# Fitting a nanobody to an acidic helical surface

How do you bind a surface where carboxylates lie right beside greasy side chains? Covering the nonpolar groups is favorable, but taking water away from a charge is costly unless the binder offers a partner in return. That is the problem posed by the helices of our target, a DUF1657 domain-containing protein from Clostridium.

Here is the target: MNCYEAMKRMLEIDSKMLELGKLLANAKTVDDKARYEASIDTLELEFIKLKHQLQFTELNTNNPLNL

And here is our starting nanobody: QVQLVETGGGLVQPGGSLRLSCTASGFTLSGYVTRWVRQAPGKGLEWLSGISADDGSTTYADSVKGRFTISRDNAKNTLYLQMNSLQPDDTAVYFCAAREPVTEDNPYVGRLKSYWGQGTQVTVSS

Folding the sequences together gives this model.
């Protein structure tokens, strides 16, 4: 994945997390909340990985999920 | 300094049990959505269980329901994962995570504070 594609995916992830945040804020059942939370966690970790791919790793040495 | 630290990992035989701990410093866990996630070798992340910030309700992935129990001790600022009936497929690095709750006034998840631990290795092998 090149730099342009990584930045495009990060923008897409941010948009998806916003929509999931709205769904989560209005969720009425425990099961719906759990599904939205799990989806957000997956996207957050992908976002962090992409961010580190665009940066030098030493600036984010306190984030072990993206080593 | 803000930190999440996982402990309690190790080597266990199939059928065994472990209790993982995740202690927060620099912030109070009870105000955050707290959860456990794992990553098996060569695999993606799997969400396991979480505690809601608003009502303290717990949820579990189907893969661990009935075997794993999430809990939180607010006095110790610590999140726990009790893991029973462990099998080789449960071998992974286990992470705890905490995120500010989503509200109607602030649904921007990407702007909420979010913290992840460094993980603790759990190995289930005979």
């Amino acid at each position: 994945m090149n730099c342009y594609e990584a930045m495009k995916r990060m923008l897409e992830i941010d948009s998806k997390m916003l929509e999931l945040g709205k769904l989560l804020a209005n969720a009425k059942t425990v099961d719906d909340k759990a599904r939205y939370e799990a989806s957000i966690d997956t996207l957050e970790l992908e976002f962090i990985k992409l961010k580190h791919q665009l940066q030098f790793t030493e600036l984010n040495t306190n984030n072990p999920l993206n080593l | 300094q803000v930190q999440l630290v996982e402990t309690g990992g190790g080597l266990v035989q199939p059928g065994g049990s472990l209790r993982l701990s995740c202690t927060a410093s620099g912030f109070t866990l009870s105000g955050y959505v707290t959860r456990w996630v794992r990553q098996a070798p060569g695999k993606g992340l799997e969400w396991l269980s979480g505690i809601s910030a608003d009502d303290g309700s717990t949820t579990y992935a189907d893969s661990v329901k009935g075997r794993f129990t999430i809990s939180r001790d607010n006095a110790k600022n610590t999140l726990y994962l009790q893991m029973n009936s462990l099998q080789p497929d449960d071998t992974a690095v286990y992470f705890c995570a905490a995120r500010e709750p989503v509200t109607e006034d602030n649904p921007y998840v990407g702007r909420l504070k979010s913290y992840w631990g460094q993980g603790t290795q759990v190995t289930v092998s005979s």

Residues are numbered sequentially along each chain, not by an antibody scheme. Every structure and binding outcome here is computed, and none is measured.

In the starting model, the binder's Arg35, Arg99 and Ser114 meet an acidic stripe made of target Glu37, Asp41 and Glu44. Its CDR3 loop also covers the neighboring helix, from target Met17 to Ala25. Each step mutates the parent sequence, meaning the best design so far.

## Step 1: Thr58Ile

If we introduce Thr58Ile in CDR2, the predicted verdict for binding is no real change. The threonine only grazes target Val30, and the isoleucine finds no lasting contact. Extra nonpolar surface presumably earns little when it has nothing to rest against. We keep the parent sequence.

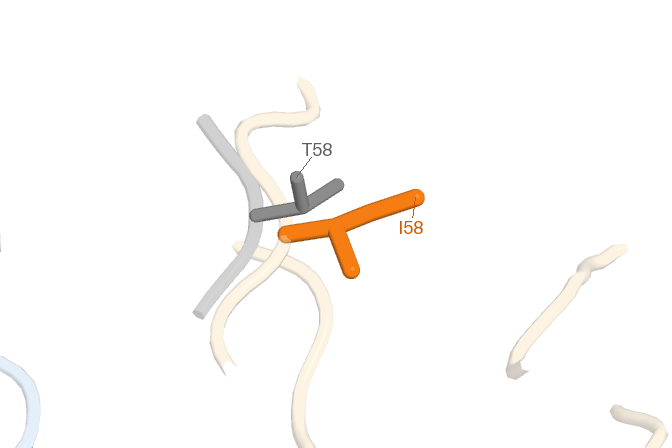
Thr58Ile is shown with the old side chain gray and the new one orange; target residues, blue in these close-ups, are too distant to appear here. The close-ups each come from a single predicted structure, whose polar contacts are dashed; the text goes by what most predictions agree on, which may be fewer bonds.

## Step 2: Ser57Tyr/Ser114Thr

With Ser57Tyr/Ser114Thr, the modelled association with the target seems to hold. In CDR2, Ser57 has no steady partner, whereas the tyrosine lies against target Val30 and Ala34. In CDR3, threonine retains serine's hydroxyl and its hydrogen bond to target Glu44. Other contacts appear too, including a salt bridge from binder Arg99 to target Asp41. So a busier interface need not be a better one, and neither mutation goes forward.

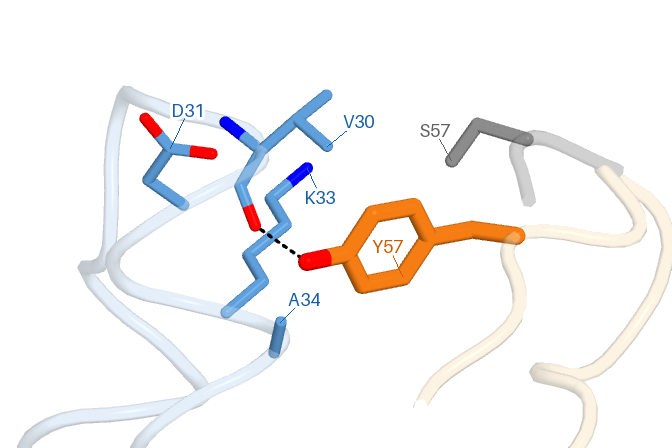
Ser57Tyr is shown with target Val30, Asp31, Lys33 and Ala34.

## Step 3: Thr59Phe/Pro107Leu

Once we make Thr59Phe/Pro107Leu, binding is expected to stay about level with the parent sequence. In CDR2, phenylalanine covers target Val30 and Ala34, as threonine already does. In CDR3, proline rests on target Lys22, while leucine merely brushes the helix from Met17 to Ala25. Binder Trp116 also picks up target Ile48. Small gains and losses may cancel, and we leave the pair behind.

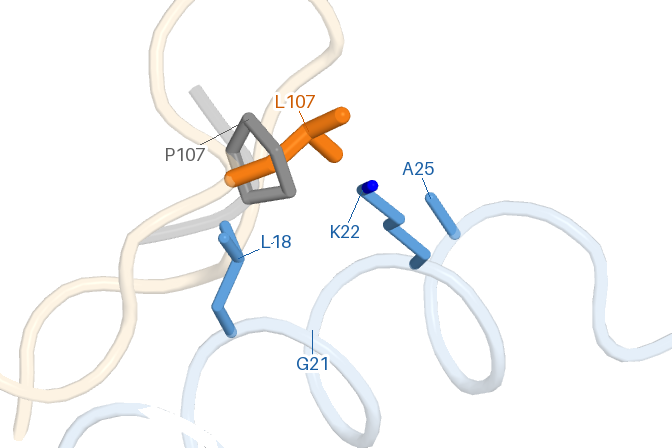
Pro107Leu is shown with target Leu18, Gly21, Lys22 and Ala25.

## Step 4: Asp54Glu/Arg99Ala

Relative to the parent sequence, Asp54Glu/Arg99Ala makes the nanobody a poorer predicted binder. Beforehand, Asp54 in CDR2 just reaches target Lys33, and Arg99 in CDR3 forms a salt bridge with target Glu37. The variant cannot be placed reliably, so we have no new contacts to read. Glutamate preserves a charge while alanine removes one, which makes position 99 the likelier culprit, though this pair cannot establish that. We discard both.

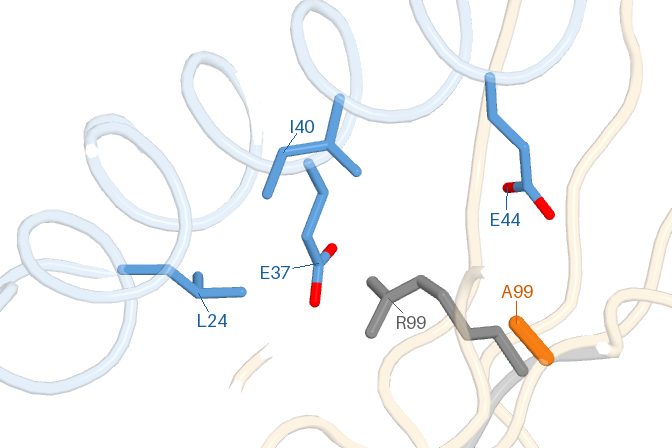
Arg99Ala is shown with target Leu24, Glu37, Ile40 and Glu44.

## Step 5: Val109Ser/Ser114Asn

The Val109Ser/Ser114Asn variant is predicted to lose affinity. In the parent sequence's CDR3, Val109 sits against target Met17 and Ile40, and Ser114 hydrogen-bonds to target Glu44. The variant has no trustworthy bound arrangement. A small polar serine plausibly suits that greasy patch badly, but asparagine could also upset the hydrogen bond. We cannot separate the two, and neither is kept.

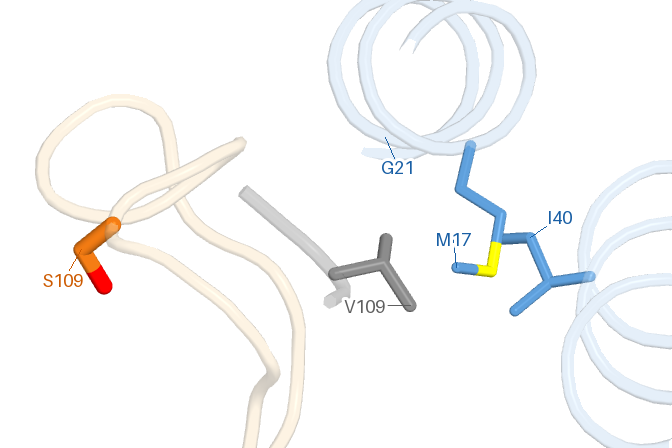
Val109Ser, with the variant laid onto the earlier design's pose, is shown beside target Met17, Gly21 and Ile40.

## Step 6: Val33Trp

By the model's reckoning, the Val33Trp variant is about as good a binder as the parent sequence. This CDR1 valine hardly meets target Glu37, whereas tryptophan lies against it and donates a hydrogen bond. Perhaps the cost of drying out the carboxylate offsets that gain. Valine stays in the parent sequence.

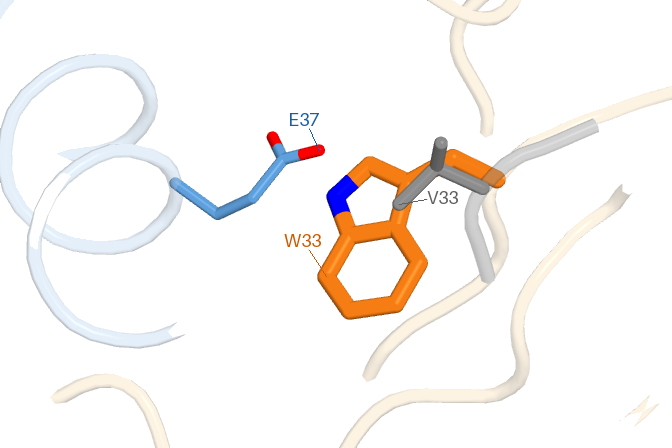
Val33Trp is shown with target Glu37.

## Step 7: Ser114Lys

If Ser114Lys is introduced, the computed verdict is essentially unchanged binding. Serine's hydrogen bond to target Glu44 becomes a salt bridge, with the lysine also lying along the glutamate. Opposite charges attract, but pairing them costs hydration and side-chain freedom, which may leave no net profit. We retain the serine.

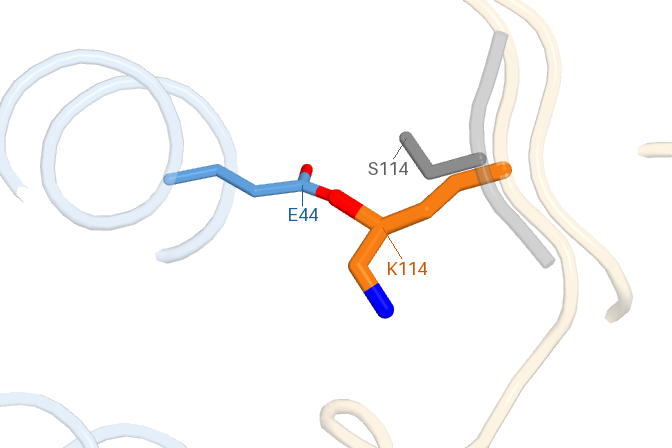
Ser114Lys is shown with target Glu44.

## Step 8: Arg99Asn

With Arg99Asn, the predicted association seems to deteriorate. We give up arginine's salt bridge to target Glu37, and the model no longer settles on a convincing complex. This time position 99 changes alone, so we can assign the loss to it. Asparagine is polar, but probably lacks the reach and charge needed here. We drop it.

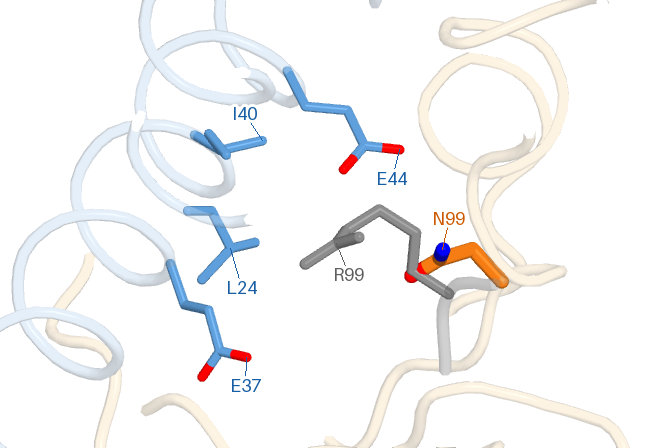
Arg99Asn is shown with target Leu24, Glu37, Ile40 and Glu44.

## Step 9: Arg99Leu

Once we turn to Arg99Leu, binding is expected to decrease relative to the parent sequence. Leucine cannot replace the salt bridge to target Glu37, and the variant's placement is again uncertain. Nonpolar bulk apparently cannot stand in for arginine beside these carboxylates, so Arg99 stays.

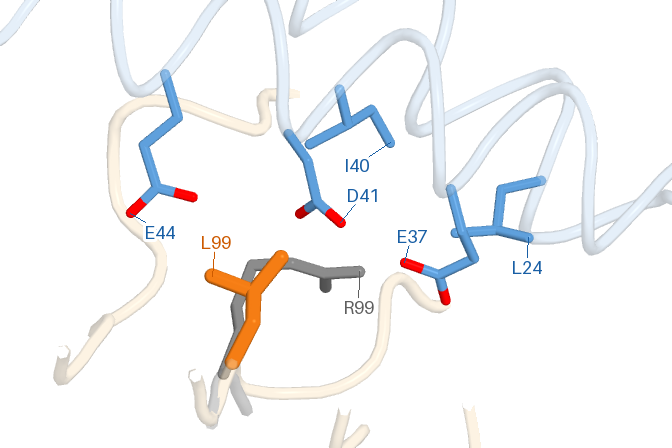
Arg99Leu, with the variant laid onto the earlier design's pose, is shown beside target Leu24, Glu37, Ile40, Asp41 and Glu44.

## Step 10: Tyr108Asn/Val109Pro

Relative to the parent sequence, Tyr108Asn/Val109Pro gives a better predicted binder. Asparagine maintains tyrosine's contact with target Leu18 despite being smaller. Proline preserves valine's packing against target Met17 and Ile40 and adds Gly21, whose lack of a side chain lets a ring approach the helix closely. Proline may also stiffen CDR3 in a useful shape. Neither mutation is tested alone, so they share the credit, and both enter the parent sequence.

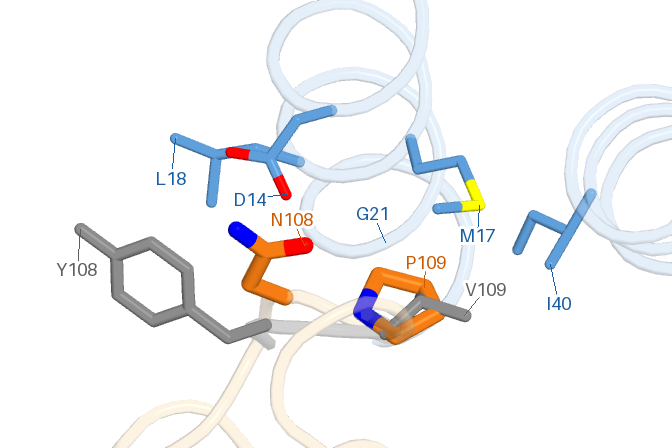
Tyr108Asn/Val109Pro is shown with target Asp14, Met17, Leu18, Gly21 and Ile40.

## Step 11: Val33Thr/Thr58Ile

The Val33Thr/Thr58Ile variant gains a great deal of predicted affinity. Yet Thr33, like valine, only skims target Glu37, and position 58 goes from no stable contact to a glancing one with target Val30. Binder Arg35 even loses its salt bridge to target Glu44, and binder Val102 leaves target Gly21. These contacts do not explain the gain. Thr58Ile was neutral alone, but in a different background, so we cannot simply credit Val33Thr. We carry both forward.

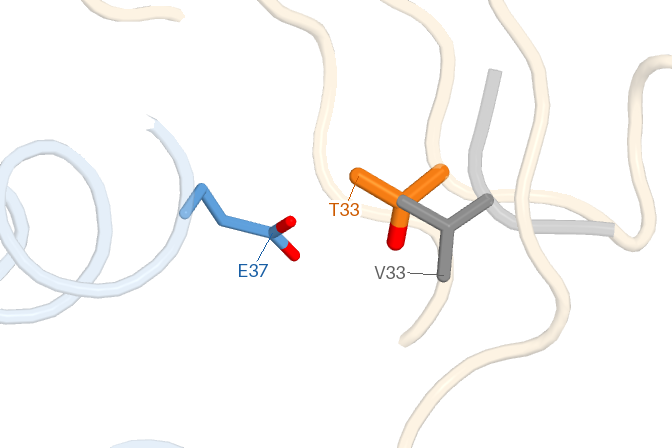
Val33Thr is shown with target Glu37.

## Step 12: Arg99His

By the model's reckoning, the Arg99His variant is a weaker binder than the new parent sequence. Arg99 by now forms salt bridges with target Glu37, Asp41 and Glu44 and leans on Ile40. Histidine manages only packing and a hydrogen bond with Glu37, while binder Val102 shifts from target Ala25 to Gly21. Shorter and mostly uncharged, histidine seems unable to span the acidic stripe. We keep arginine.

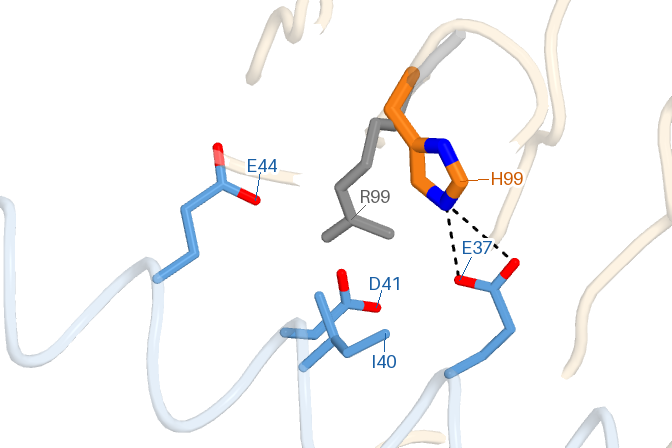
Arg99His is shown with target Glu37, Ile40, Asp41 and Glu44.

## Step 13: Asp54Thr

If we introduce Asp54Thr, the prediction is impaired binding. In the current parent sequence, Asp54 makes a salt bridge with target Lys33, whereas threonine holds on to nothing. Binder Arg35 and Val102 recover some contacts, apparently without making up the difference. Even on an acidic surface, then, a local positive charge seems worth pairing, and the aspartate stays.

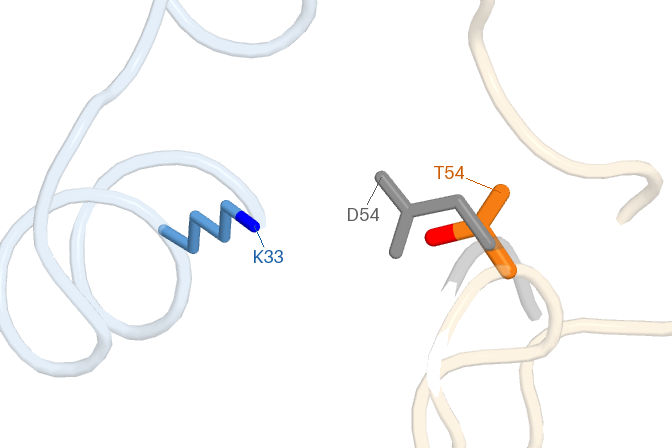
Asp54Thr is shown with target Lys33.

## Step 14: Ile58Pro/Arg111Ile

With Ile58Pro/Arg111Ile, the modelled association seems to deteriorate sharply. Proline gives up the light touch on target Val30, and isoleucine in CDR3 offers nothing in place of Arg111's salt bridge to target Asp14. Binder Trp116 also loses its hydrogen bond to target Glu44, although binder Arg35 regains that partner. The missing charge pair is a plausible cause, but proline could also distort the CDR2 backbone. We take neither forward.

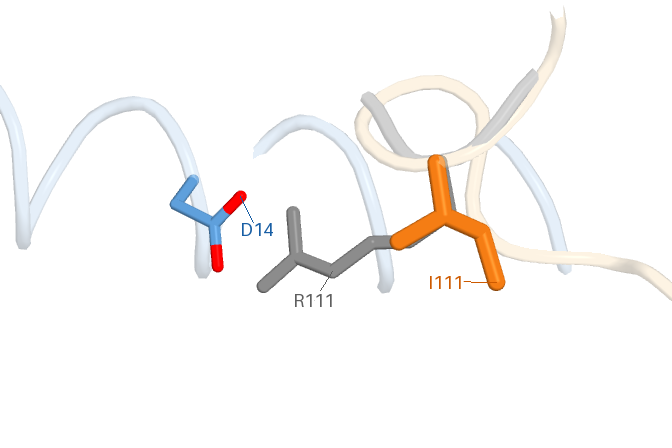
Arg111Ile is shown with target Asp14.

## Step 15: Asp54Trp/Ser114Arg

Once Asp54Trp/Ser114Arg is in place, binding is expected to fall far below that of the parent sequence. Tryptophan trades the salt bridge with target Lys33 for packing against Ala25. Arg114 replaces serine's hydrogen bond to target Glu44 with packing and a salt bridge, but binder Arg99 loses that same glutamate, suggesting that the arginines compete. Binder Trp47 and Pro107 lose some packing as well. The result fits the cost of removing Asp54 that we saw earlier, though we cannot apportion the damage. Both mutations are dropped.

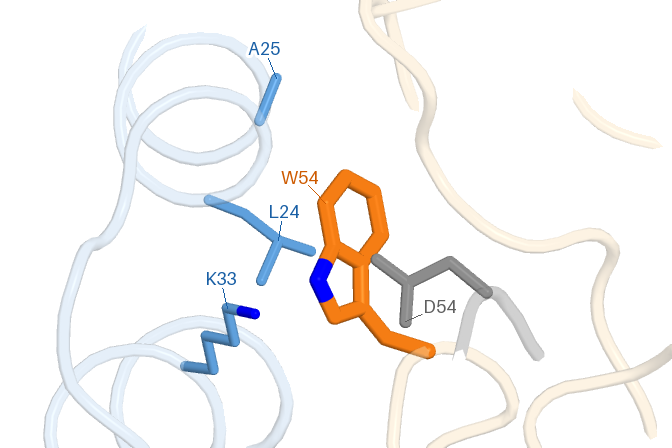
Asp54Trp is shown with target Leu24, Ala25 and Lys33.

## Step 16: Gly110Leu

Relative to the parent sequence, Gly110Leu makes the nanobody a far better predicted binder. This CDR3 glycine scarcely reaches target Met17, whereas leucine nestles against Asp14, Met17 and Phe47. Its neighbors join in: Pro107 meets target Leu18, and Asn108 contacts target Met17 and hydrogen-bonds to Asp14. Leucine probably covers a vacant, largely nonpolar patch and helps seat the whole loop. We keep it.

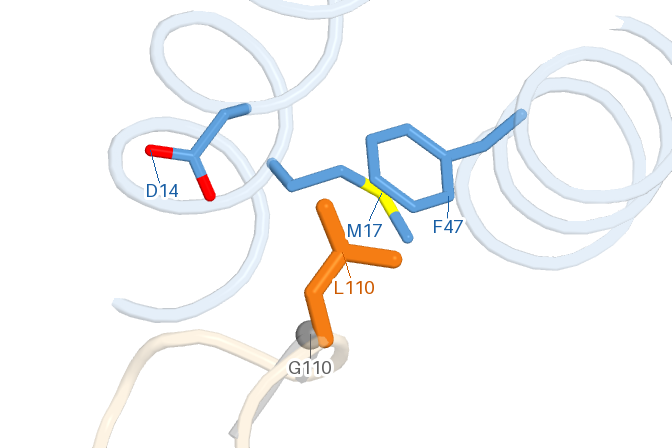
Gly110Leu is shown with target Asp14, Met17 and Phe47.

## Val33Thr/Thr58Ile/Tyr108Asn/Val109Pro/Gly110Leu together

These mutations give our best design overall, with a confidently modelled interface and far better predicted binding than the start.

Here is its sequence: QVQLVETGGGLVQPGGSLRLSCTASGFTLSGYTTRWVRQAPGKGLEWLSGISADDGSITYADSVKGRFTISRDNAKNTLYLQMNSLQPDDTAVYFCAAREPVTEDNPNPLRLKSYWGQGTQVTVSS

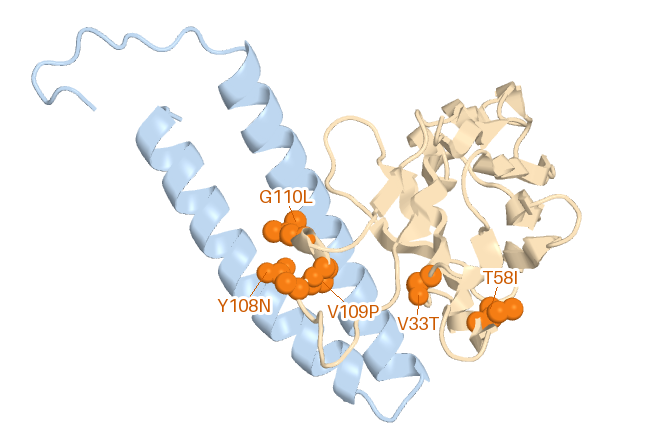
The whole final complex is shown with the target pale blue, the binder pale orange and the side chains that differ from the start as orange spheres.

So what does this target want? The predictions favor charges placed against particular partners. Binder Arg99 spans target Glu37, Asp41 and Glu44, and every replacement tried fares worse. Binder Asp54 answers target Lys33. Binder Arg111 answers target Asp14, though our evidence for its importance comes from a double mutation.

They also favor close nonpolar packing from CDR3, with Pro109 and Leu110 over target Met17, Gly21, Ile40 and Phe47, and the binder's Asn108 supplying a hydrogen bond alongside. The binder's Thr33 and Ile58 are favored as a pair, for reasons the contacts leave open. Its Arg35, Leu45, Trp47 and Trp116 gather around target Asp41, but no step tests them.

Finally, the predictions argue against stripping out those paired charges, and more tentatively against serine at binder position 109 or proline at 58. A small hydroxyl suffices at 114, and aromatic bulk at 33, 57 or 59 brings no evident benefit. They favor keeping the charges matched while fitting nonpolar side chains to the patch around target Met17.